# Nanobody variants against a bacterial STAS/SEC14 domain-containing protein

The nanobody covered a surface of helices, loops and strands on its target, a bacterial STAS/SEC14 domain-containing protein. A glutamine and an aspartate formed a polar site on one helix, while a largely nonpolar stretch lay under the nanobody's CDR3 loop. All structures and binding changes described here were predicted by a computational model, and none was observed experimentally.

Target sequence: MFHFIDLNYKKNGIFLHGWVDYRTNEQIKEVLDGHFIDMYRTSGCKKMLIDNRKMTGSFSGINDWLGEYFMPKMIKMGLTANAVVLPSDIFSQLAVEDWDEKVSGFVTRNFGSLDEAVNWLKTL

Starting nanobody: QVQLVESGGGLVQAGGSLRLSCTASGYSGIFDSMAWYRQAPGKERELVAAINRNGSANYADSVKGRFTISRDNTKNTVSLQMDSLKPEDTAVYYCNAIDIERLYRFIYIFWGQGTQVTVSS

The predicted pose of the binder on its target:
Amino acid sequence: MFHFIDLNYKKNGIFLHGWVDYRTNEQIKEVLDGHFIDMYRTSGCKKMLIDNRKMTGSFSGINDWLGEYFMPKMIKMGLTANAVVLPSDIFSQLAVEDWDEKVSGFVTRNFGSLDEAVNWLKTL
Amino acid sequence: QVQLVESGGGLVQAGGSLRLSCTASGYSGIFDSMAWYRQAPGKERELVAAINRNGSANYADSVKGRFTISRDNTKNTVSLQMDSLKPEDTAVYYCNAIDIERLYRFIYIFWGQGTQVTVSS
Repeated sequence: MFHFIDLNYKKNGIFLHGWVDYRTNEQIKEVLDGHFIDMYRTSGCKKMLIDNRKMTGSFSGINDWLGEYFMPKMIKMGLTANAVVLPSDIFSQLAVEDWDEKVSGFVTRNFGSLDEAVNWLKTL
Repeated sequence: QVQLVESGGGLVQAGGSLRLSCTASGYSGIFDSMAWYRQAPGKERELVAAINRNGSANYADSVKGRFTISRDNTKNTVSLQMDSLKPEDTAVYYCNAIDIERLYRFIYIFWGQGTQVTVSS
């Protein structure tokens, strides 16, 4: 079973998104291009927080779809920043990487805690 | 389809050494990070050592100076040399690899099935 967490940060314009439990590639696409994108469009948010602390699967099977279709659509709708929250051990594994790679006008950054992710998004 | 297969586990006396190896198949690039995790019965999964594509490594405090992680990007292989083994190193050791998508930074995490390491006193 998977669900979204819709966290209202209207003052900060942050759209919270999280994944739990098992998902097939088709279930992921259906959620993202259906209910998720409708909720995002009506939120007016330009920043997104992705909570992956409880995710047990991987998006590897839909990577081309995400990069070629979904993300360009989100950026056209005004998305400028993602904060991704990881399990603390995975975050520690990646701590030596430089995460500030940018596509023109879009920035993403990983965090080991929700609070740090929210605080970063507030500075943008 | 990416698969990670560990080898080199077994039973060893305290003070001994083992070398774990993990080879990725079904992947033609270079992983951004590879790592070894371990989990002993009744305990949470613990990062033991990690190594990025540039060769920079980090270690859990409990294994610093005793364990050495290395990788061979031409073979998609990560290894863990474990020296001066202690009974508390007994655990299932899991290979891990992480690929980071270049444009939007999606993170793809791959795990092996694990190899048992048992250190007898």

Residues are numbered sequentially along each chain, without an antibody scheme. At the start, binder Ser33, Tyr37 and Asn96 hydrogen-bonded to target Gln93, and binder Arg45 formed a salt bridge with target Asp89. Each variant was compared with its parent sequence, the best design up to that point.

Variant 1. L103G/F106A, in CDR3, gave a predicted loss. Binder Leu103 had rested on target Val103, whereas glycine only grazed target Met71. Alanine at 106 met target Phe59 in place of Leu66 and Met71, and binder Tyr104 lost target Ile75 and Phe106. Removing so much nonpolar bulk probably loosened the loop, though neither change was tested alone.

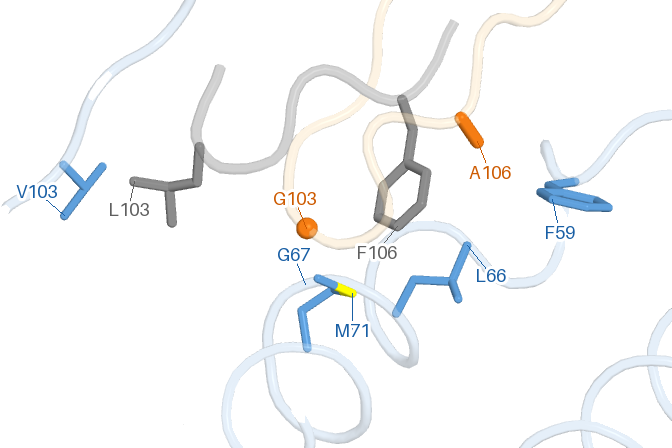
L103G/F106A near target Phe59, Leu66, Met71 and Val103, with old side chains in gray, new ones in orange and target residues in blue. Dashes in these pictures mark polar contacts in a single prediction; a bond that most other predictions lack is treated as absent in the text.

Variant 2. R105K, in CDR3, was predicted to be neutral and was not kept. The arginine had lain against target Trp99, Glu101 and Thr108; lysine retained Thr108 and hydrogen-bonded to the Trp99 backbone. Among other adjustments, binder Asn52 gained a hydrogen bond to target Glu97, while binder Ile107 lost target Trp99. The two long, positive side chains seemed interchangeable here.

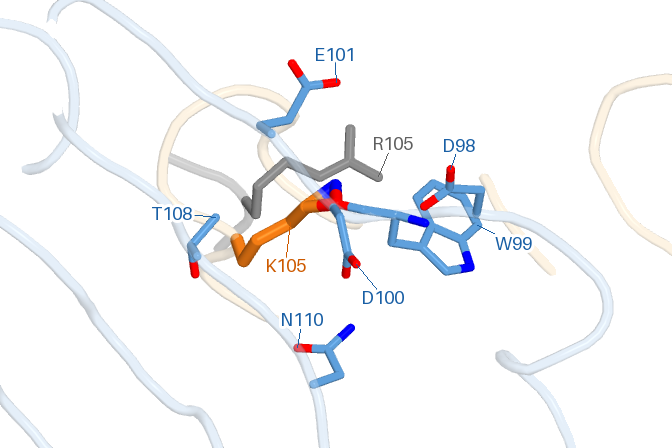
R105K beside target Trp99, Glu101 and Thr108.

Variant 3. For I98D, the predicted effect was strongly negative. Binder Ile98, early in CDR3, had nestled against target Ile90, Gln93 and Leu94, and the variant could not be placed reliably on the target. The likely cause was the cost of burying a carboxylate against mostly nonpolar neighbours.

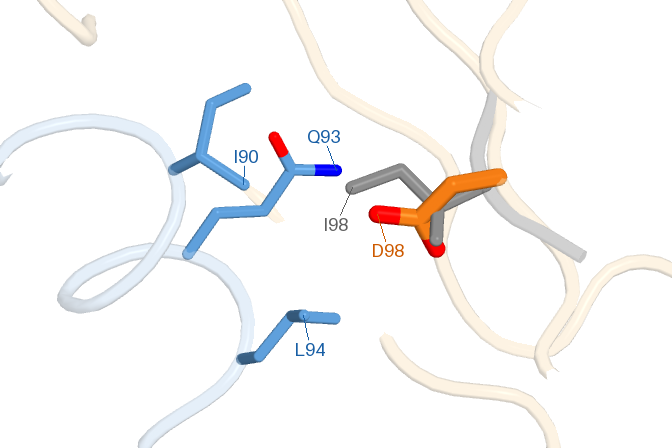
I98D laid onto the parent's pose, with target Ile90, Gln93 and Leu94.

Variant 4. N96Y/F106Y brought a large predicted loss. In the parent's CDR3, Asn96 had hydrogen-bonded to target Gln93, and Phe106 had contacted target Leu66 and Met71. No dependable binding pose emerged. A ring at 96 may have crowded the polar site, or the added hydroxyl at 106 may have suited its nonpolar surroundings poorly.

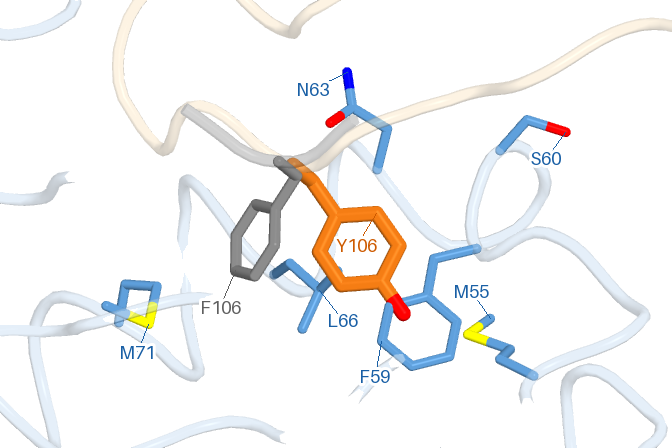
F106Y overlaid on the parent's pose, near target Phe59, Asn63, Leu66 and Met71.

Variant 5. The predicted effect of I98P was negative. Proline stayed against target Leu94 but gave up Ile90 and Gln93. In the binder framework, Leu47 lost target Gln93, while Tyr37 picked up target Ile90. Proline is nonpolar, which may explain why it cost less than aspartate, but it probably lacked the reach of isoleucine.

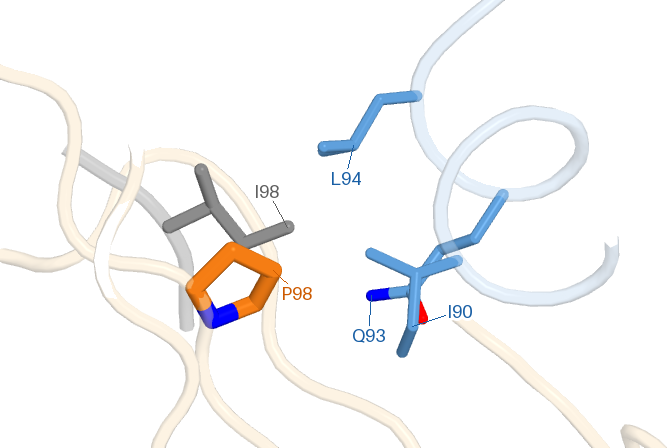
I98P next to target Ile90, Gln93 and Leu94.

Variant 6. N54G/L103R/F106L produced a predicted gain and became the parent sequence. Arginine at 103 exchanged the contact with target Val103 for a hydrogen bond to the backbone of target Gly67. Leucine at 106 preserved the packing against target Leu66 and Met71, suggesting that an aromatic ring was unnecessary. Position 54, in CDR2, had no lasting contact before or after, and binder Tyr108 lost target Phe59 and a hydrogen bond to the side chain of target Asn63. The new backbone bond may have helped, but no single change could be credited.

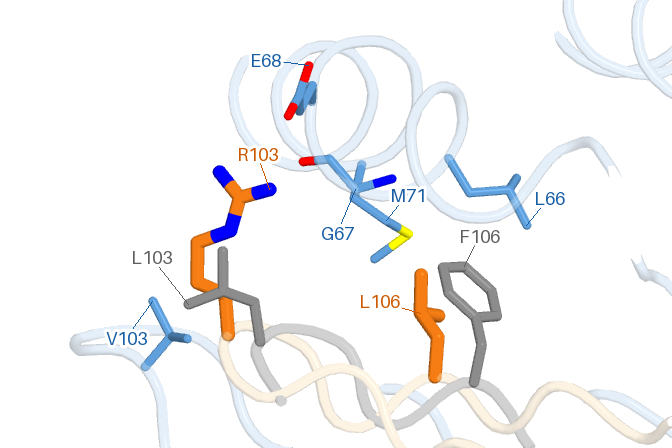
L103R/F106L among target Leu66, Gly67, Met71 and Val103.

Variant 7. A large predicted loss followed A35W/I107W/Y108T. Binder Ala35, in CDR1, had touched target Gln93, and binder Ile107 had sat against target Leu86, Leu94 and Trp99. Binder Tyr108 had contacted target Asn63 and Leu66, bonding to the Asn63 backbone. The variant had no trustworthy pose. Two tryptophans may have overfilled the interface, and threonine could hardly have spanned the same distance as tyrosine.

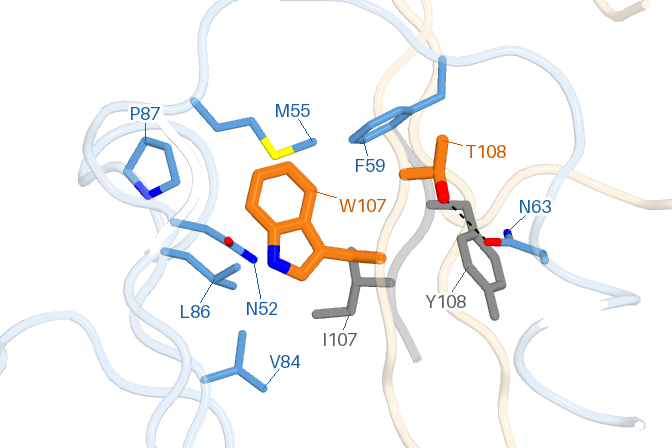
I107W/Y108T with target Phe59, Asn63, Val84 and Leu86.

Variant 8. A35M/N52R had a strongly negative predicted effect. Methionine at 35 still touched target Gln93, and arginine at 52, in CDR2, bonded to that residue's backbone, where asparagine had only brushed target Glu97. However, binder Ser33 and Tyr37 both lost their hydrogen bonds to Gln93. The larger side chains apparently disturbed this network, and new contacts elsewhere did not compensate.

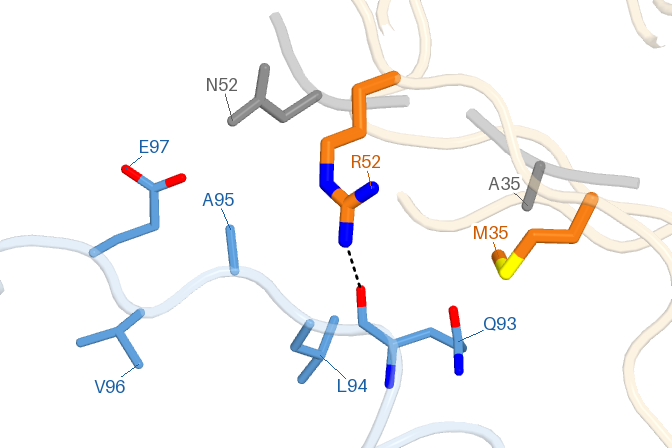
A35M/N52R along target Gln93 to Glu97.

Variant 9. With E101R/R105L the predicted effect was positive, and both CDR3 changes were carried forward. Binder Arg105 had bonded to the backbone of target Asp98 and touched Thr108; leucine instead lay across target Trp99, Asp100, Glu101 and Thr108. Binder position 101 went from no stable contact to a glancing one with target Asp64. Broader packing at 105, a better charge match at 101, or both could have been responsible.

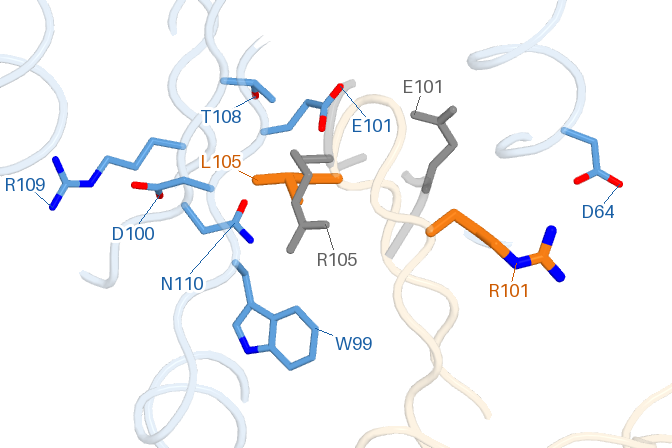
E101R/R105L with target Asp64, Trp99, Asp100, Glu101 and Thr108.

Variant 10. N96Q, at the base of CDR3, gave a predicted gain and entered the parent sequence. Glutamine kept the hydrogen bond to target Gln93. Binder Tyr37 switched its bond from the backbone of target Asp89 to the side chain, binder Leu47 moved from target Ser92 to Asp89, and binder Ala35 lost Gln93. The longer amide may have let the framework settle more favorably around the aspartate.

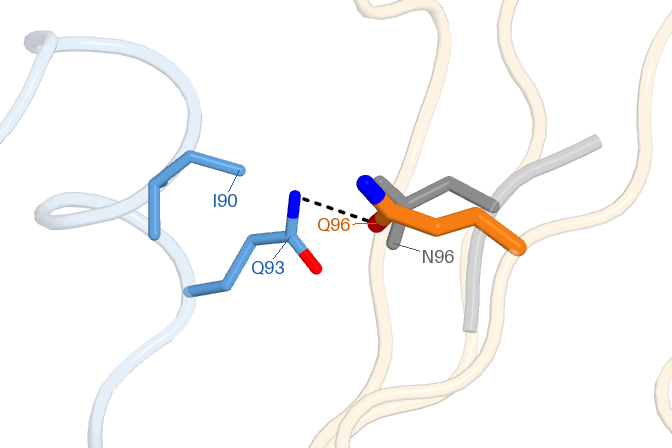
N96Q beside target Ile90 and Gln93.

Variant 11. S33L/Y104S resulted in a large predicted loss. Binder Ser33, in CDR1, had hydrogen-bonded to target Gln93, while binder Tyr104 had covered target Gly67, Met71, Pro72, Ile75 and Phe106. No reliable complex was obtained. Leucine's side chain cannot make that bond and serine is too small to cover that patch, so either change could have done the damage.

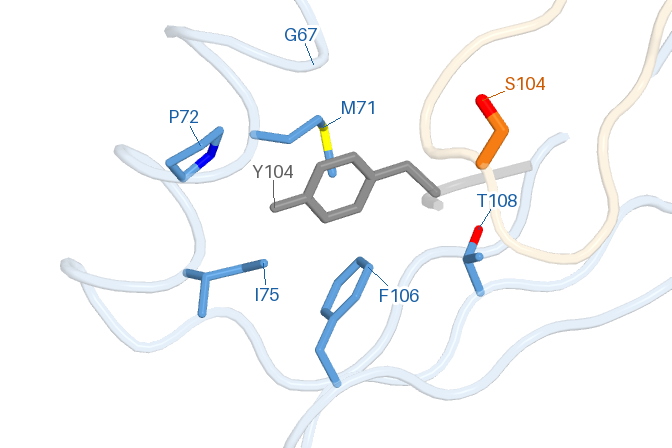
Y104S laid onto the parent's pose, facing target Gly67, Met71, Pro72, Ile75 and Phe106.

Variant 12. I100V left predicted binding about the same, and the parent sequence stood. The CDR3 isoleucine had leaned on target Asp98, whereas valine met target Leu94 and Trp99. One branched, nonpolar side chain seemed to serve as well as the other.

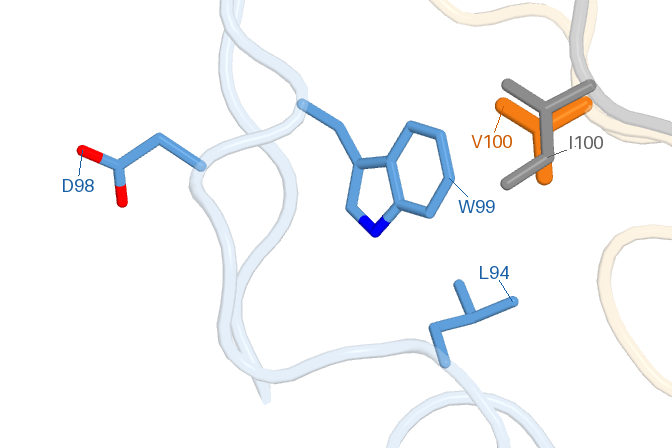
I100V near target Leu94, Asp98 and Trp99.

Variant 13. The predicted effect of S33D/L106Y was strongly negative. Binder Ser33 had bonded to target Gln93, and binder Leu106 had rested on target Asn63 and Leu66; the variant's placement was too uncertain to assign contacts. Aspartate may have brought an unwelcome charge to an acidic surface. Tyrosine at 106 again accompanied a large predicted loss, as in variant 4, but neither case isolated it.

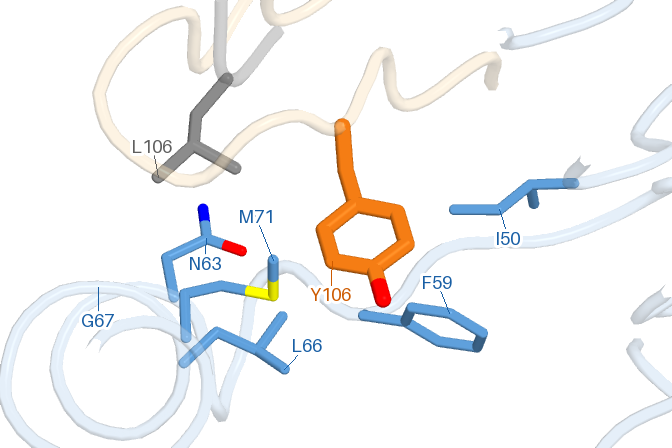
L106Y with target Phe59, Asn63, Leu66 and Met71.

Variant 14. I109L, late in CDR3, had a neutral predicted effect and was not retained. Isoleucine had contacted target Phe59 and Ile90, with its backbone bonded to target Ser60, and leucine kept only Ile90. The contacts did not explain why this cost so little.

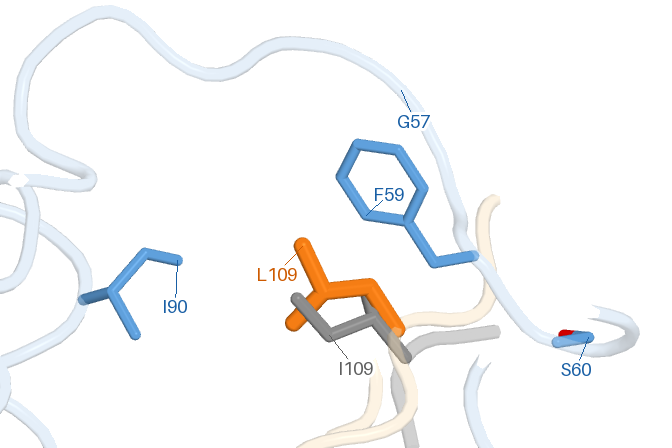
I109L near target Phe59, Ser60 and Ile90.

Variant 15. I98V/Y104F/Y108G caused a large predicted loss, and the nanobody shifted on the target. Valine at 98 held target Ile90 but lost Gln93. Phenylalanine at 104 kept only target Met71 from the tyrosine's patch and bonded through its backbone to target Asn82. Glycine at 108 gave up the packing against target Ser60 and Asn63 and the hydrogen bond to Asp64. Binder Leu105 moved from target Thr108 to Leu32 and Ile50. Together, the changes probably removed the anchors that positioned CDR3.

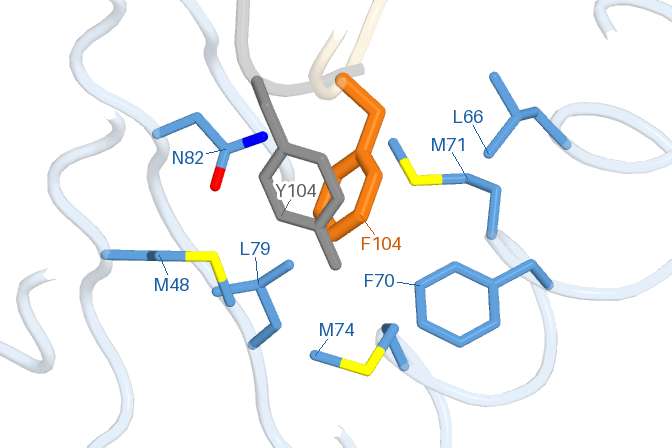
Y104F with the old binder laid onto the new pose, near target Leu66, Phe70, Met71 and Asn82.

Variant 16. For N52G/I100D/Y104F, the predicted loss was large, and no credible pose was found. Binder Asn52 had only skimmed target Gln93 and Ala95, but binder Ile100 had touched target Asp98, so aspartate there may have been repelled. Phenylalanine removed the hydroxyl from the ring covering target Met71 and Pro72, though its share of the loss could not be separated.

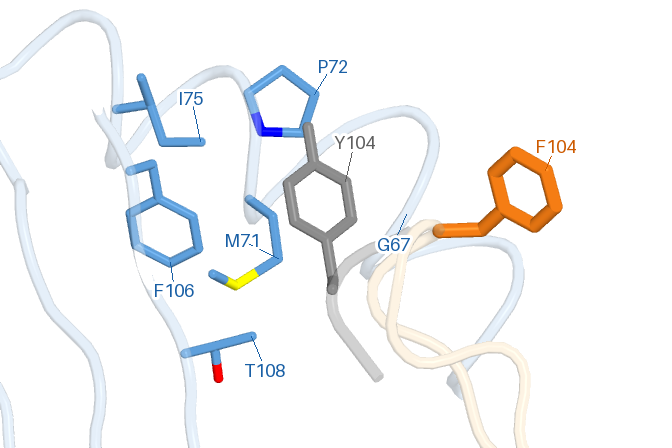
Y104F overlaid on the parent's pose, with target Gly67, Met71, Pro72, Ile75 and Phe106.

Variant 17. Y108P had a strongly negative predicted effect and displaced the binder. Proline retained target Asn63 but lost Ser60 and the hydrogen bond to Asp64. Binder Tyr104 left target Pro72 and Ile75, binder Ile98 left target Gln93, and binder Leu105 reached target Leu32 and Ile50, as in variant 15. This single change suggested that Tyr108 held the loop in register, although proline's rigid backbone may also have contributed.

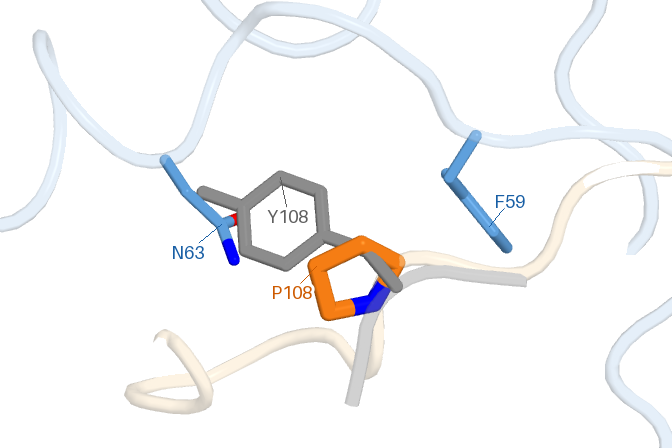
Y108P with the old binder laid onto the new pose, beside target Phe59 and Asn63.

The best design overall was variant 10, carrying N54G/N96Q/E101R/L103R/R105L/F106L. It showed a large predicted gain over the starting nanobody, with moderate confidence in its modelled interface.

Final nanobody: QVQLVESGGGLVQAGGSLRLSCTASGYSGIFDSMAWYRQAPGKERELVAAINRGGSANYADSVKGRFTISRDNTKNTVSLQMDSLKPEDTAVYYCQAIDIRRRYLLIYIFWGQGTQVTVSS

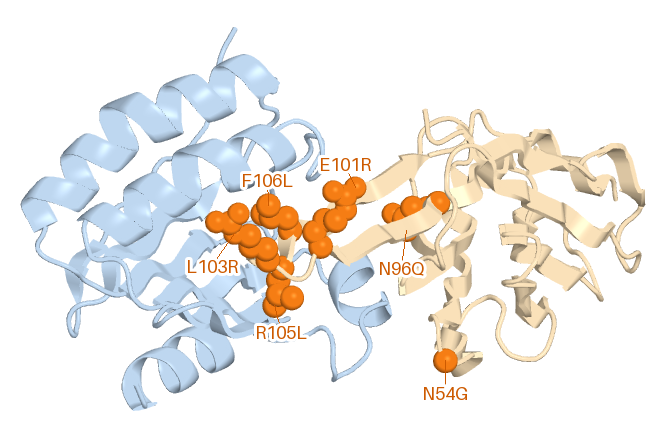
The final complex, with the target in pale blue, the binder in pale orange and side chains that differ from the start as orange spheres.

The predictions favored a binder that held two regions of this target. Around target Gln93 and Asp89, they favored hydrogen bonds from binder Ser33, Tyr37 and Gln96, with nonpolar Ile98 alongside against target Ile90. Further along CDR3, they favored Tyr104 over the patch around target Met71, and Tyr108 against target Ser60, Asn63 and Asp64. Leucines at binder positions 105 and 106 and arginines at 101 and 103 were also preferred, although the evidence for these, as for Ser33 and Tyr104, came only from combined changes. Similar aliphatic residues were tolerated at 100 and 109. The clearest things to avoid in the binder were aspartate or proline at 98 and proline at 108. Combined changes also argued against bulky residues crowding target Gln93, new negative charges at binder 33 or 100, and tyrosine at binder 106.